# Fitting a nanobody to the Rieske domain of cholesterol 7-desaturase

A surface made mostly of loops, with hydrophobic side chains scattered among charged and polar groups, poses an awkward chemical problem. A binder gains by covering the greasy parts, but it pays for every polar group that it strips of water and leaves without a partner. Here that surface belongs to the Rieske domain of cholesterol 7-desaturase nvd from Hemicentrotus pulcherrimus, and the binder is a nanobody. All structures and binding outcomes below are computed predictions, not measurements.

Target sequence: IPLVASQDLVKGDVKYISAVGNEFAVYRGEDGEAYAVDAYCPHLGANMAIGGMVKGNCLTCPFHGWVFEGKEGKCVDIPYQEKGKSVPAQAKVKSWSVIEQNGFVLV

Starting nanobody: QLQLVESGGGLVQPGGSLRLSCEASGFSVSTSNMAWYRQAPGKQRELVAFILDYGYIEYADSVKGRFTISRDNAKNTVYLQMNSLRPEDTAIYYCAKVELDGSSPPRYYWGKGTPVTVSS

Structure prediction before any mutation:
Amino acid sequence: IPLVASQDLVKGDVKYISAVGNEFAVYRGEDGEAYAVDAYCPHLGANMAIGGMVKGNCLTCPFHGWVFEGKEGKCVDIPYQEKGKSVPAQAKVKSWSVIEQNGFVLV
Amino acid sequence: QLQLVESGGGLVQPGGSLRLSCEASGFSVSTSNMAWYRQAPGKQRELVAFILDYGYIEYADSVKGRFTISRDNAKNTVYLQMNSLRPEDTAIYYCAKVELDGSSPPRYYWGKGTPVTVSS
């Protein structure tokens, strides 16, 4: 399913895409790759596509800056958490397999 | 049938303490995302504290260090211990169950609220 045209998704962009009963945050990392995750953060459901920011190849939650990597959707940083504390393994967002083909980002 | 019943609100002087309770029925608090919100007159409802279904806890900056959220699984109850209360804490306090699935906006189930007034 096409989500966005490749030309409309530059490095550092995140787009909110509502398609086929799902809400996506679609972004382009610094590596030039496109990623798609469910839009609503496990941190009380903030919309990461509306207020989030691309950080490296990761996407931040707008409420408190939780950082999710795009390949598996794992939370890799909670910036206000004390040093040495691990991120909860359950802090995860669904990541979608993405291909970029014929000028479109597809899931 | 899902229900949330808050209690423990009242009138208290600045610097005082209150403990709010939220008794749940129709679901288990131990496996649910639970939150306290508050709404002052003329203001929007705002998040105070939450506890996620796997035990992660967070507070609004304005209450951090003064308020504590906890749950008692045997009583199916969520608490908000409020210490060092200030007049700006005056609000109706609401307990909520928050359903998060990532692919859609969060769904909230609200209690009726319990009023808290902090005044000299």

Residues are numbered sequentially along each chain, not by an antibody scheme. Each candidate is made from the incumbent, the best design so far.

## Gly102Asn

This change gives a CDR3 glycine a small amide side chain. The starting design has no dependable placement on the target, so we cannot say what Gly102 touches. The candidate is inferior by the score. Its placement is also uncertain, which leaves no contacts to explain the result.

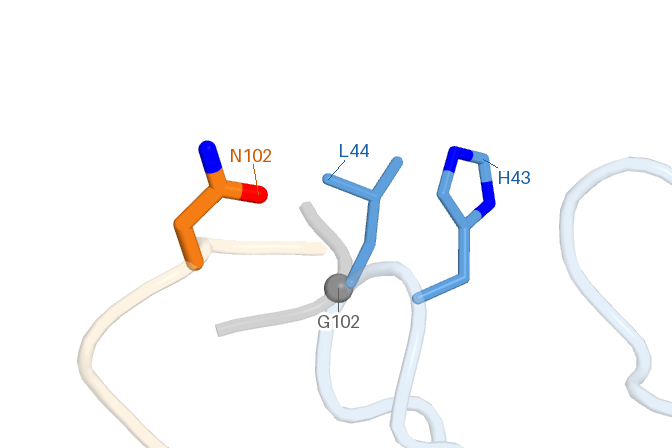
Gly102Asn, with the old binder laid onto the new pose, showing the old residue in gray, the new side chain in orange and target His43 and Leu44 in blue. Dashes in these pictures mark polar contacts in a single prediction; the text counts only contacts that most of the models share.

## Leu52Pro and Ser103Val

Proline replaces a CDR2 leucine and valine a CDR3 serine, neither with known contacts. By the score, the pair is inferior to the starting design. Both changes restrict the backbone, but without a reliable model of the complex neither can be singled out.

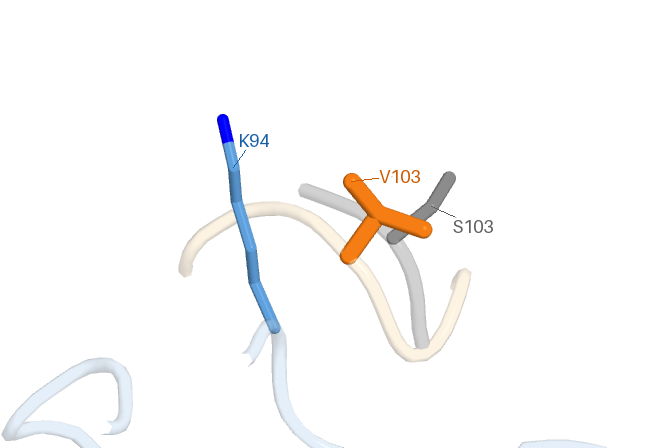
Ser103Val near target Lys94, with the old binder laid onto the new pose.

## Tyr108Arg

An aromatic CDR3 residue, its partners again unknown, gives way to a flexible cation. This too is inferior by the score. No trustworthy pose emerges to suggest why, and the starting design remains the incumbent.

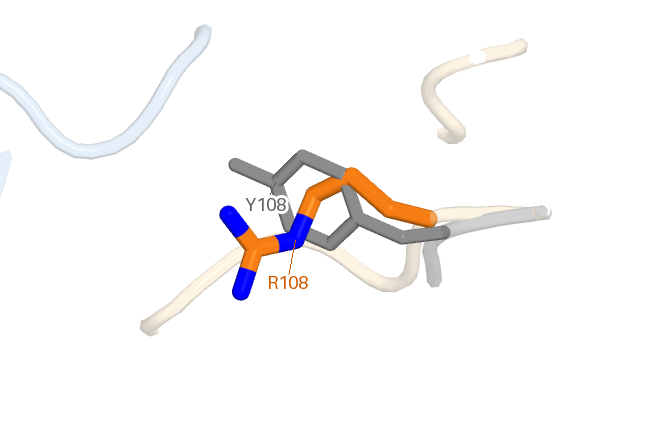
Tyr108Arg, with the old binder laid onto the new pose and no target residue close enough to draw.

## Phe50Leu and Tyr54Phe

Both changes fall in CDR2, at positions with no assignable contacts: one trades a ring for a smaller branched chain, and the other removes a hydroxyl. The candidate is far superior by the score and becomes the incumbent.

There is now a pose worth reading. Leu50 rests against target Leu44, while Phe54 lies on target Pro88, Gln90 and Ala91. Leucine may fit beside Leu44 more easily than a rigid ring, and phenylalanine can cover proline and alanine without a hydroxyl to desolvate. Since the changes arrive together, their shares of the gain are unknown.

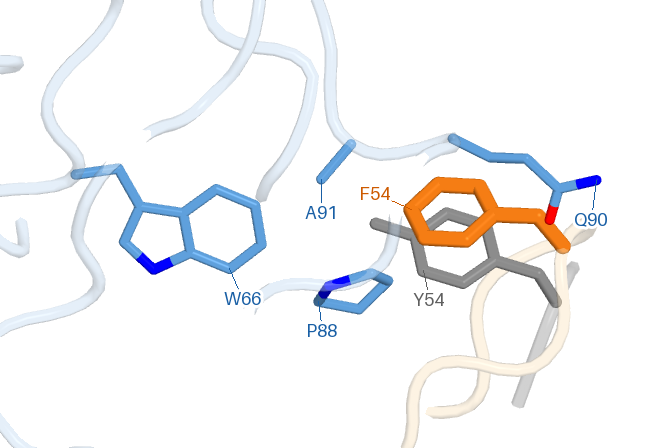
Tyr54Phe with target Trp66, Pro88, Gln90 and Ala91.

## Leu50Phe and Ser103Val

Leu50, the partner of target Leu44, reverts to phenylalanine. Valine replaces Ser103, which only grazes target Asn22, Glu23, Asp38 and Tyr40. The result is far inferior by the score, and the pose becomes unreliable even though Phe54 remains. Crowding at Leu44 is plausible, but so is a poor match between valine and a largely polar patch.

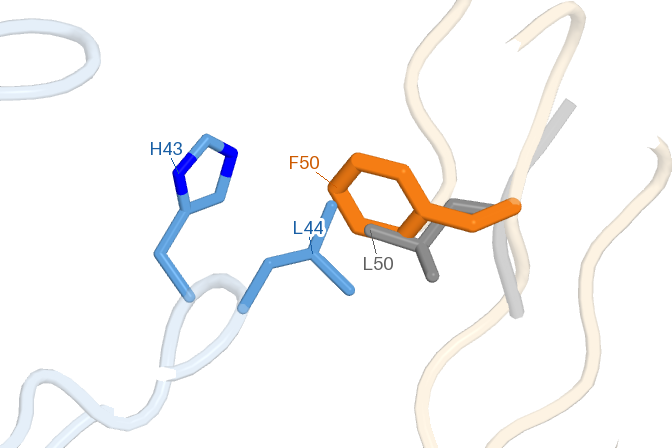
Leu50Phe beside target His43 and Leu44.

## Tyr56Pro and Pro105Gln

In CDR2, proline replaces Tyr56, which lies against target Trp66, Ile78 and Pro88. In CDR3, glutamine replaces Pro105, which sits on target Tyr40. By the score this candidate is far inferior, and it cannot be placed with confidence. Each change removes a ring that packs against the target and alters the backbone's freedom, so either could account for the loss.

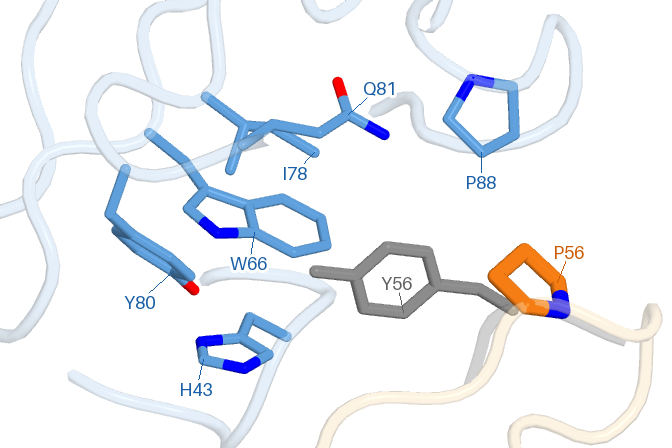
Tyr56Pro laid onto the earlier design's pose, among target residues including Trp66, Ile78, Tyr80 and Pro88.

## Val98Ile

Val98, near the start of CDR3, makes no consistent contact with the target, and isoleucine enlarges it by one carbon. The change proves superior by the score and is carried forward. Ile98 just reaches target Leu44, which binder Leu50 and Leu100 also touch. It may help fill out this hydrophobic cluster, though with so light a contact, better support of CDR3 is also possible.

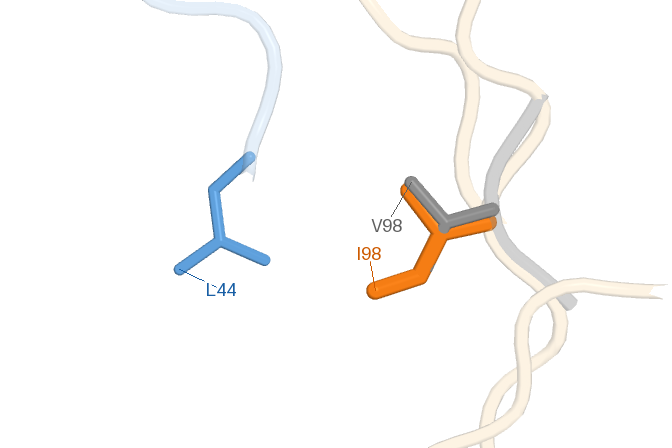
Val98Ile next to target Leu44.

## Leu100Trp and Ser103Asn

Tryptophan takes the place of CDR3 Leu100, which packs against target Leu44. Asparagine replaces Ser103, still in glancing contact with target Asn22, Glu23, Asp38 and Tyr40. Together they are far inferior by the score, leaving no credible pose. An indole may be too bulky for the cluster around Leu44, although the asparagine could also be responsible.

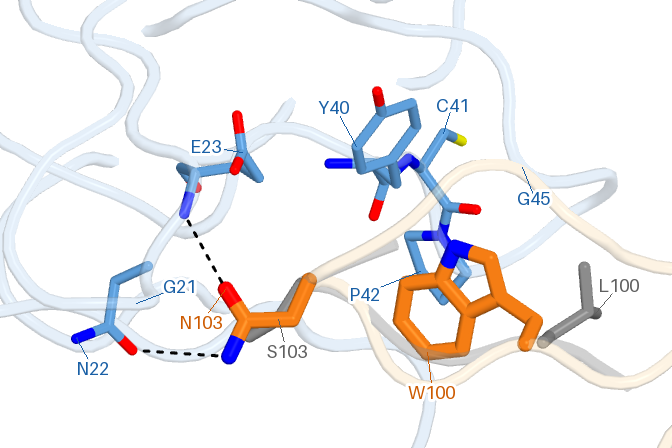
Leu100Trp and Ser103Asn with target residues including Asn22, Glu23, Tyr40, Pro42 and Gly45.

## Gly102Asn and Ser104Lys

Gly102, whose backbone hydrogen-bonds to the backbone of target Ala39 and Tyr40, becomes asparagine. Its CDR3 neighbor Ser104, which brushes Tyr40, becomes lysine. The candidate is inferior by the score.

Asn102 keeps the backbone pairing, adds a hydrogen bond to the Tyr40 main chain and packs against target Asp38 and Val93. Lys104 only skims target Glu23 and Tyr40, and elsewhere binder Glu58 gains packing against target His43. These contacts do not explain the decline. Desolvating the new polar groups may cost more than they return.

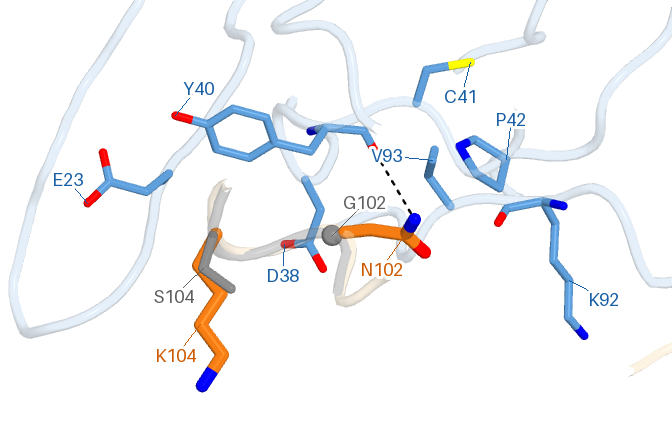
Gly102Asn and Ser104Lys with target residues including Glu23, Asp38, Tyr40 and Val93.

## Phe54Lys and Gly102Asp

Lysine replaces the ring covering target Pro88, Gln90 and Ala91, and aspartate replaces the glycine paired with target Ala39 and Tyr40. This combination comes out far inferior by the score, with no reliable placement. In the incumbent's pose, lysine would bring a charge onto a mostly nonpolar patch, and aspartate would sit near target Asp38, a like charge. Either mismatch might suffice.

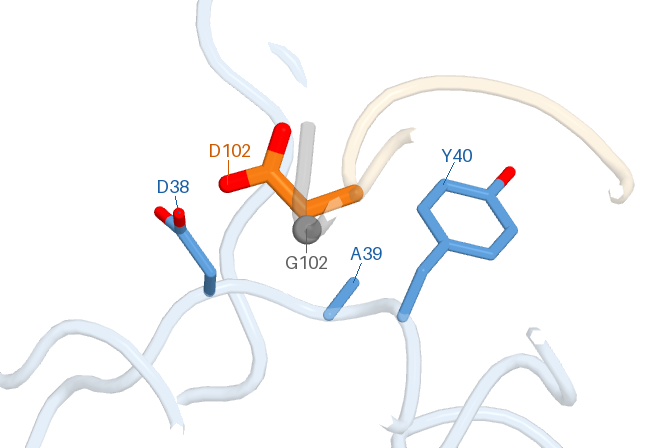
Gly102Asp laid onto the earlier design's pose, beside target Asp38, Ala39 and Tyr40.

## Glu58Trp and Gly102Asn

Glu58 in CDR2 hydrogen-bonds to target His43 and Tyr80 and also leans on that tyrosine. It becomes tryptophan, while the backbone-paired Gly102 becomes asparagine. By the score the result is far inferior, and its pose is uncertain. Asn102 was compatible with a defined pose when paired with Lys104, so suspicion falls on the tryptophan, which cannot accept hydrogen bonds as a carboxylate does. This candidate does not isolate it, however.

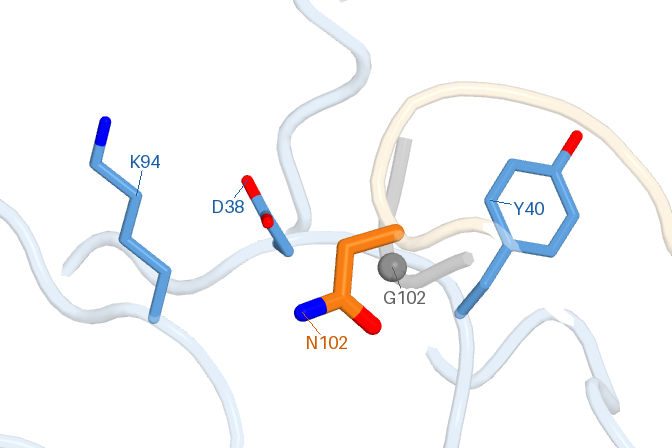
Gly102Asn with target Asp38, Tyr40 and Lys94.

## Phe54Met

Here the ring on target Pro88, Gln90 and Ala91 is exchanged for a flexible side chain that is still hydrophobic. This single change is far inferior by the score, and the binder no longer settles into a convincing position. Hydrophobicity alone seems insufficient. The patch probably favors a flat aromatic face, a common partner for a proline ring.

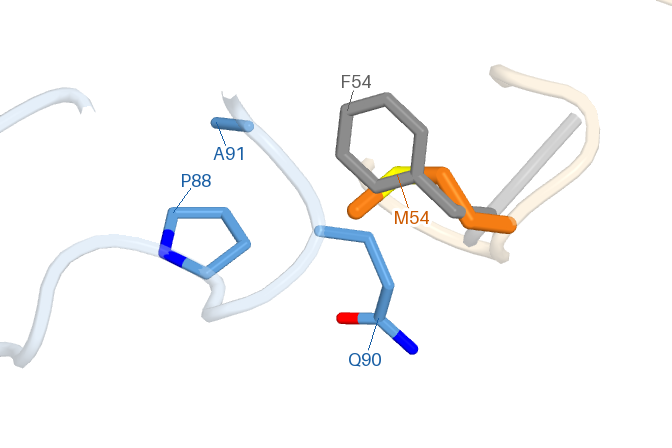
Phe54Met laid onto the earlier design's pose, against target Pro88, Gln90 and Ala91.

## Leu50Phe and Gly102Tyr

Aromatic residues replace both Leu50, on target Leu44, and Gly102, along the backbone of target Ala39 and Tyr40. The candidate is far inferior by the score and lacks a dependable pose. Both sites may be short of room. The result agrees with the earlier return to Phe50, but in each case a second change clouds the comparison.

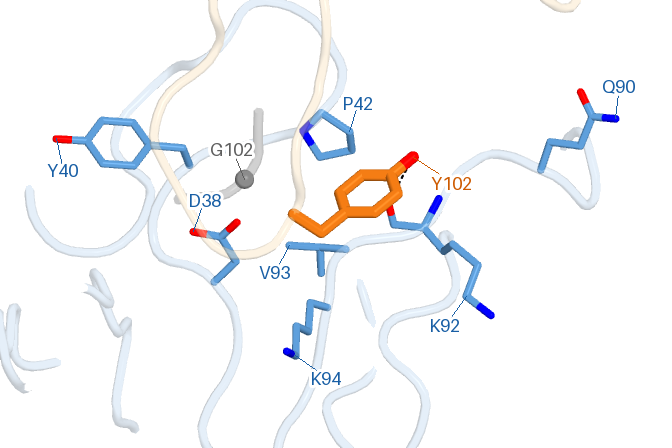
Gly102Tyr among target residues including Asp38, Tyr40, Pro42 and Val93.

## Asp101Pro

Asp101 in CDR3 makes only faint contact with target Tyr40, and proline removes its charge while constraining the backbone. Superior by the score, this candidate becomes the incumbent.

Pro101 itself hardly reaches target Asp38, and the main new contacts appear further along the loop. Binder Ser103 now packs against target Asn22, pairs backbone to backbone with target Glu23 and makes a main-chain hydrogen bond to Asp38. Proline probably holds the loop in a shape that presents Ser103 well. Removing a carboxylate near an acidic patch may also help.

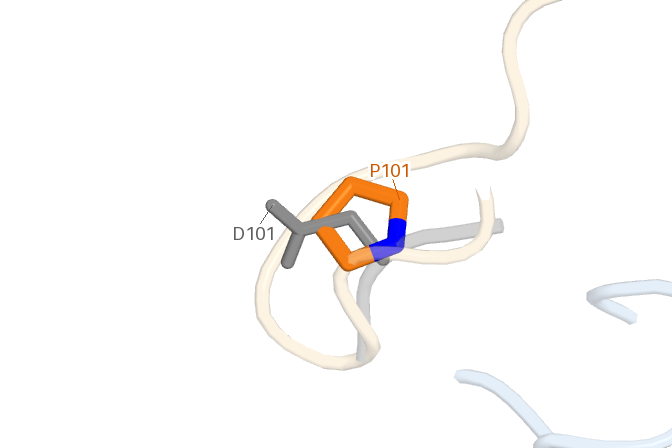
Asp101Pro, with no target residue close enough to draw.

## Glu58Tyr

Tyrosine replaces the glutamate that hydrogen-bonds to target His43 and Tyr80. By the score, the change is far inferior.

The pose remains readable: Tyr58 packs against target His43, His64 and Tyr80 and hydrogen-bonds to His64, while binder Leu47 gains contact with target Leu44. However, the hydrogen bonds to His43 and Tyr80 are gone, as is the packing of binder Ser103 on target Asn22. The likely reading, consistent with the tryptophan candidate, is that aromatic packing cannot make up for a well-placed carboxylate.

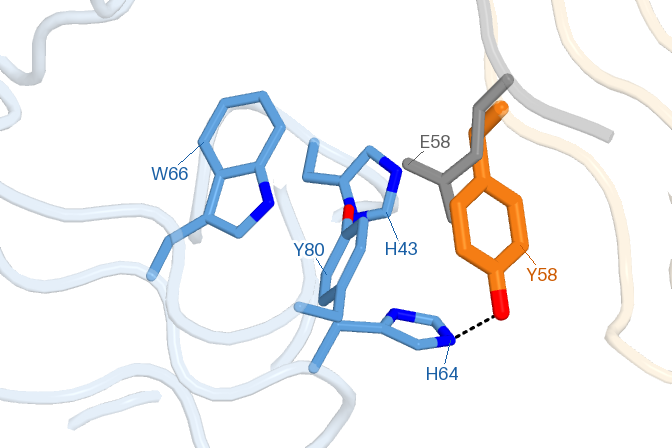
Glu58Tyr with target His43, His64, Trp66 and Tyr80.

## Pro105Leu

Leucine replaces the CDR3 proline resting on target Tyr40, keeping the position nonpolar. The candidate is far inferior by the score, and its placement becomes uncertain. Taken with the earlier glutamine, this suggests that proline's compact ring, its hold on the backbone, or both matter here.

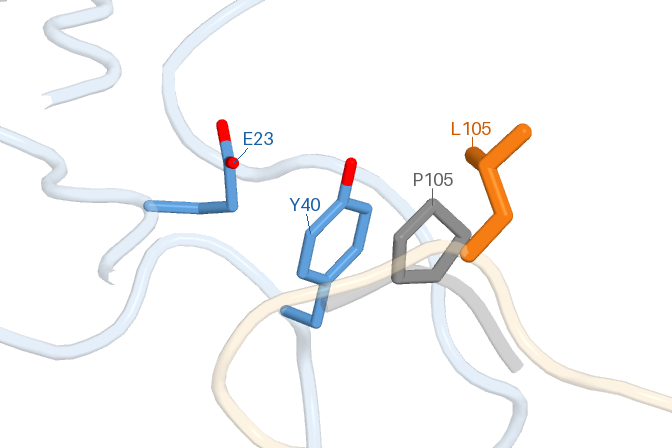
Pro105Leu near target Glu23 and Tyr40.

## What this target wants from a binder

The best design is the Asp101Pro candidate, which also carries Phe50Leu, Tyr54Phe and Val98Ile. It is far superior to the start by the score, and its interface is predicted with confidence.

Final nanobody: QLQLVESGGGLVQPGGSLRLSCEASGFSVSTSNMAWYRQAPGKQRELVALILDFGYIEYADSVKGRFTISRDNAKNTVYLQMNSLRPEDTAIYYCAKIELPGSSPPRYYWGKGTPVTVSS

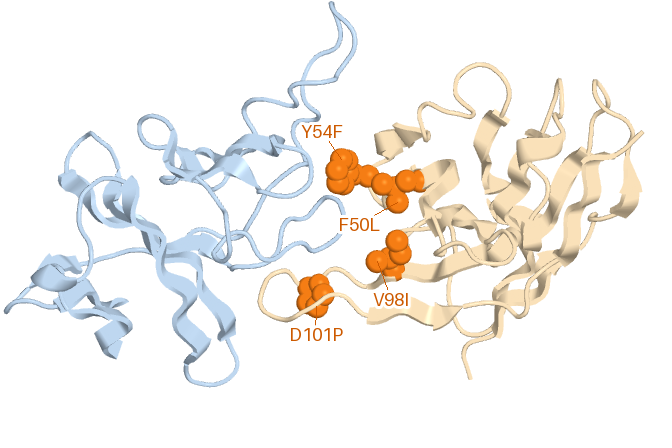
The whole final complex, with the target in pale blue, the binder in pale orange and the side chains that differ from the start as orange spheres.

The predictions favor medium-sized aliphatic side chains around target Leu44, supplied by binder Leu50 and Leu100 with Ile98 at the edge. Around target Pro88 they favor aromatic rings: binder Phe54, which also covers target Gln90 and Ala91, and binder Tyr56, which reaches target Trp66 and Ile78. At binder position 58 they favor a carboxylate that hydrogen-bonds to target His43 and Tyr80.

In CDR3, predicted binding seems to rest largely on loop shape. Binder Gly102 pairs with the backbone of target Ala39 and Tyr40, and with Pro101 in place, the Ser103 backbone engages target Glu23 and Asp38. Binder Pro105 and the untested Pro106 lie against target Tyr40 and Gly45, respectively.

Single changes argue most clearly against swapping the binder's ring at 54 for a flexible chain, its glutamate at 58 for an aromatic, or its proline at 105 for leucine. Extra bulk at 50, 100, 102 or 103 and loss of Tyr56 also look unfavorable, though that evidence comes mostly from paired changes. Added contact area is a poor guide on this surface, where the predictions favor close-fitting side chains and keeping the existing hydrogen bonds.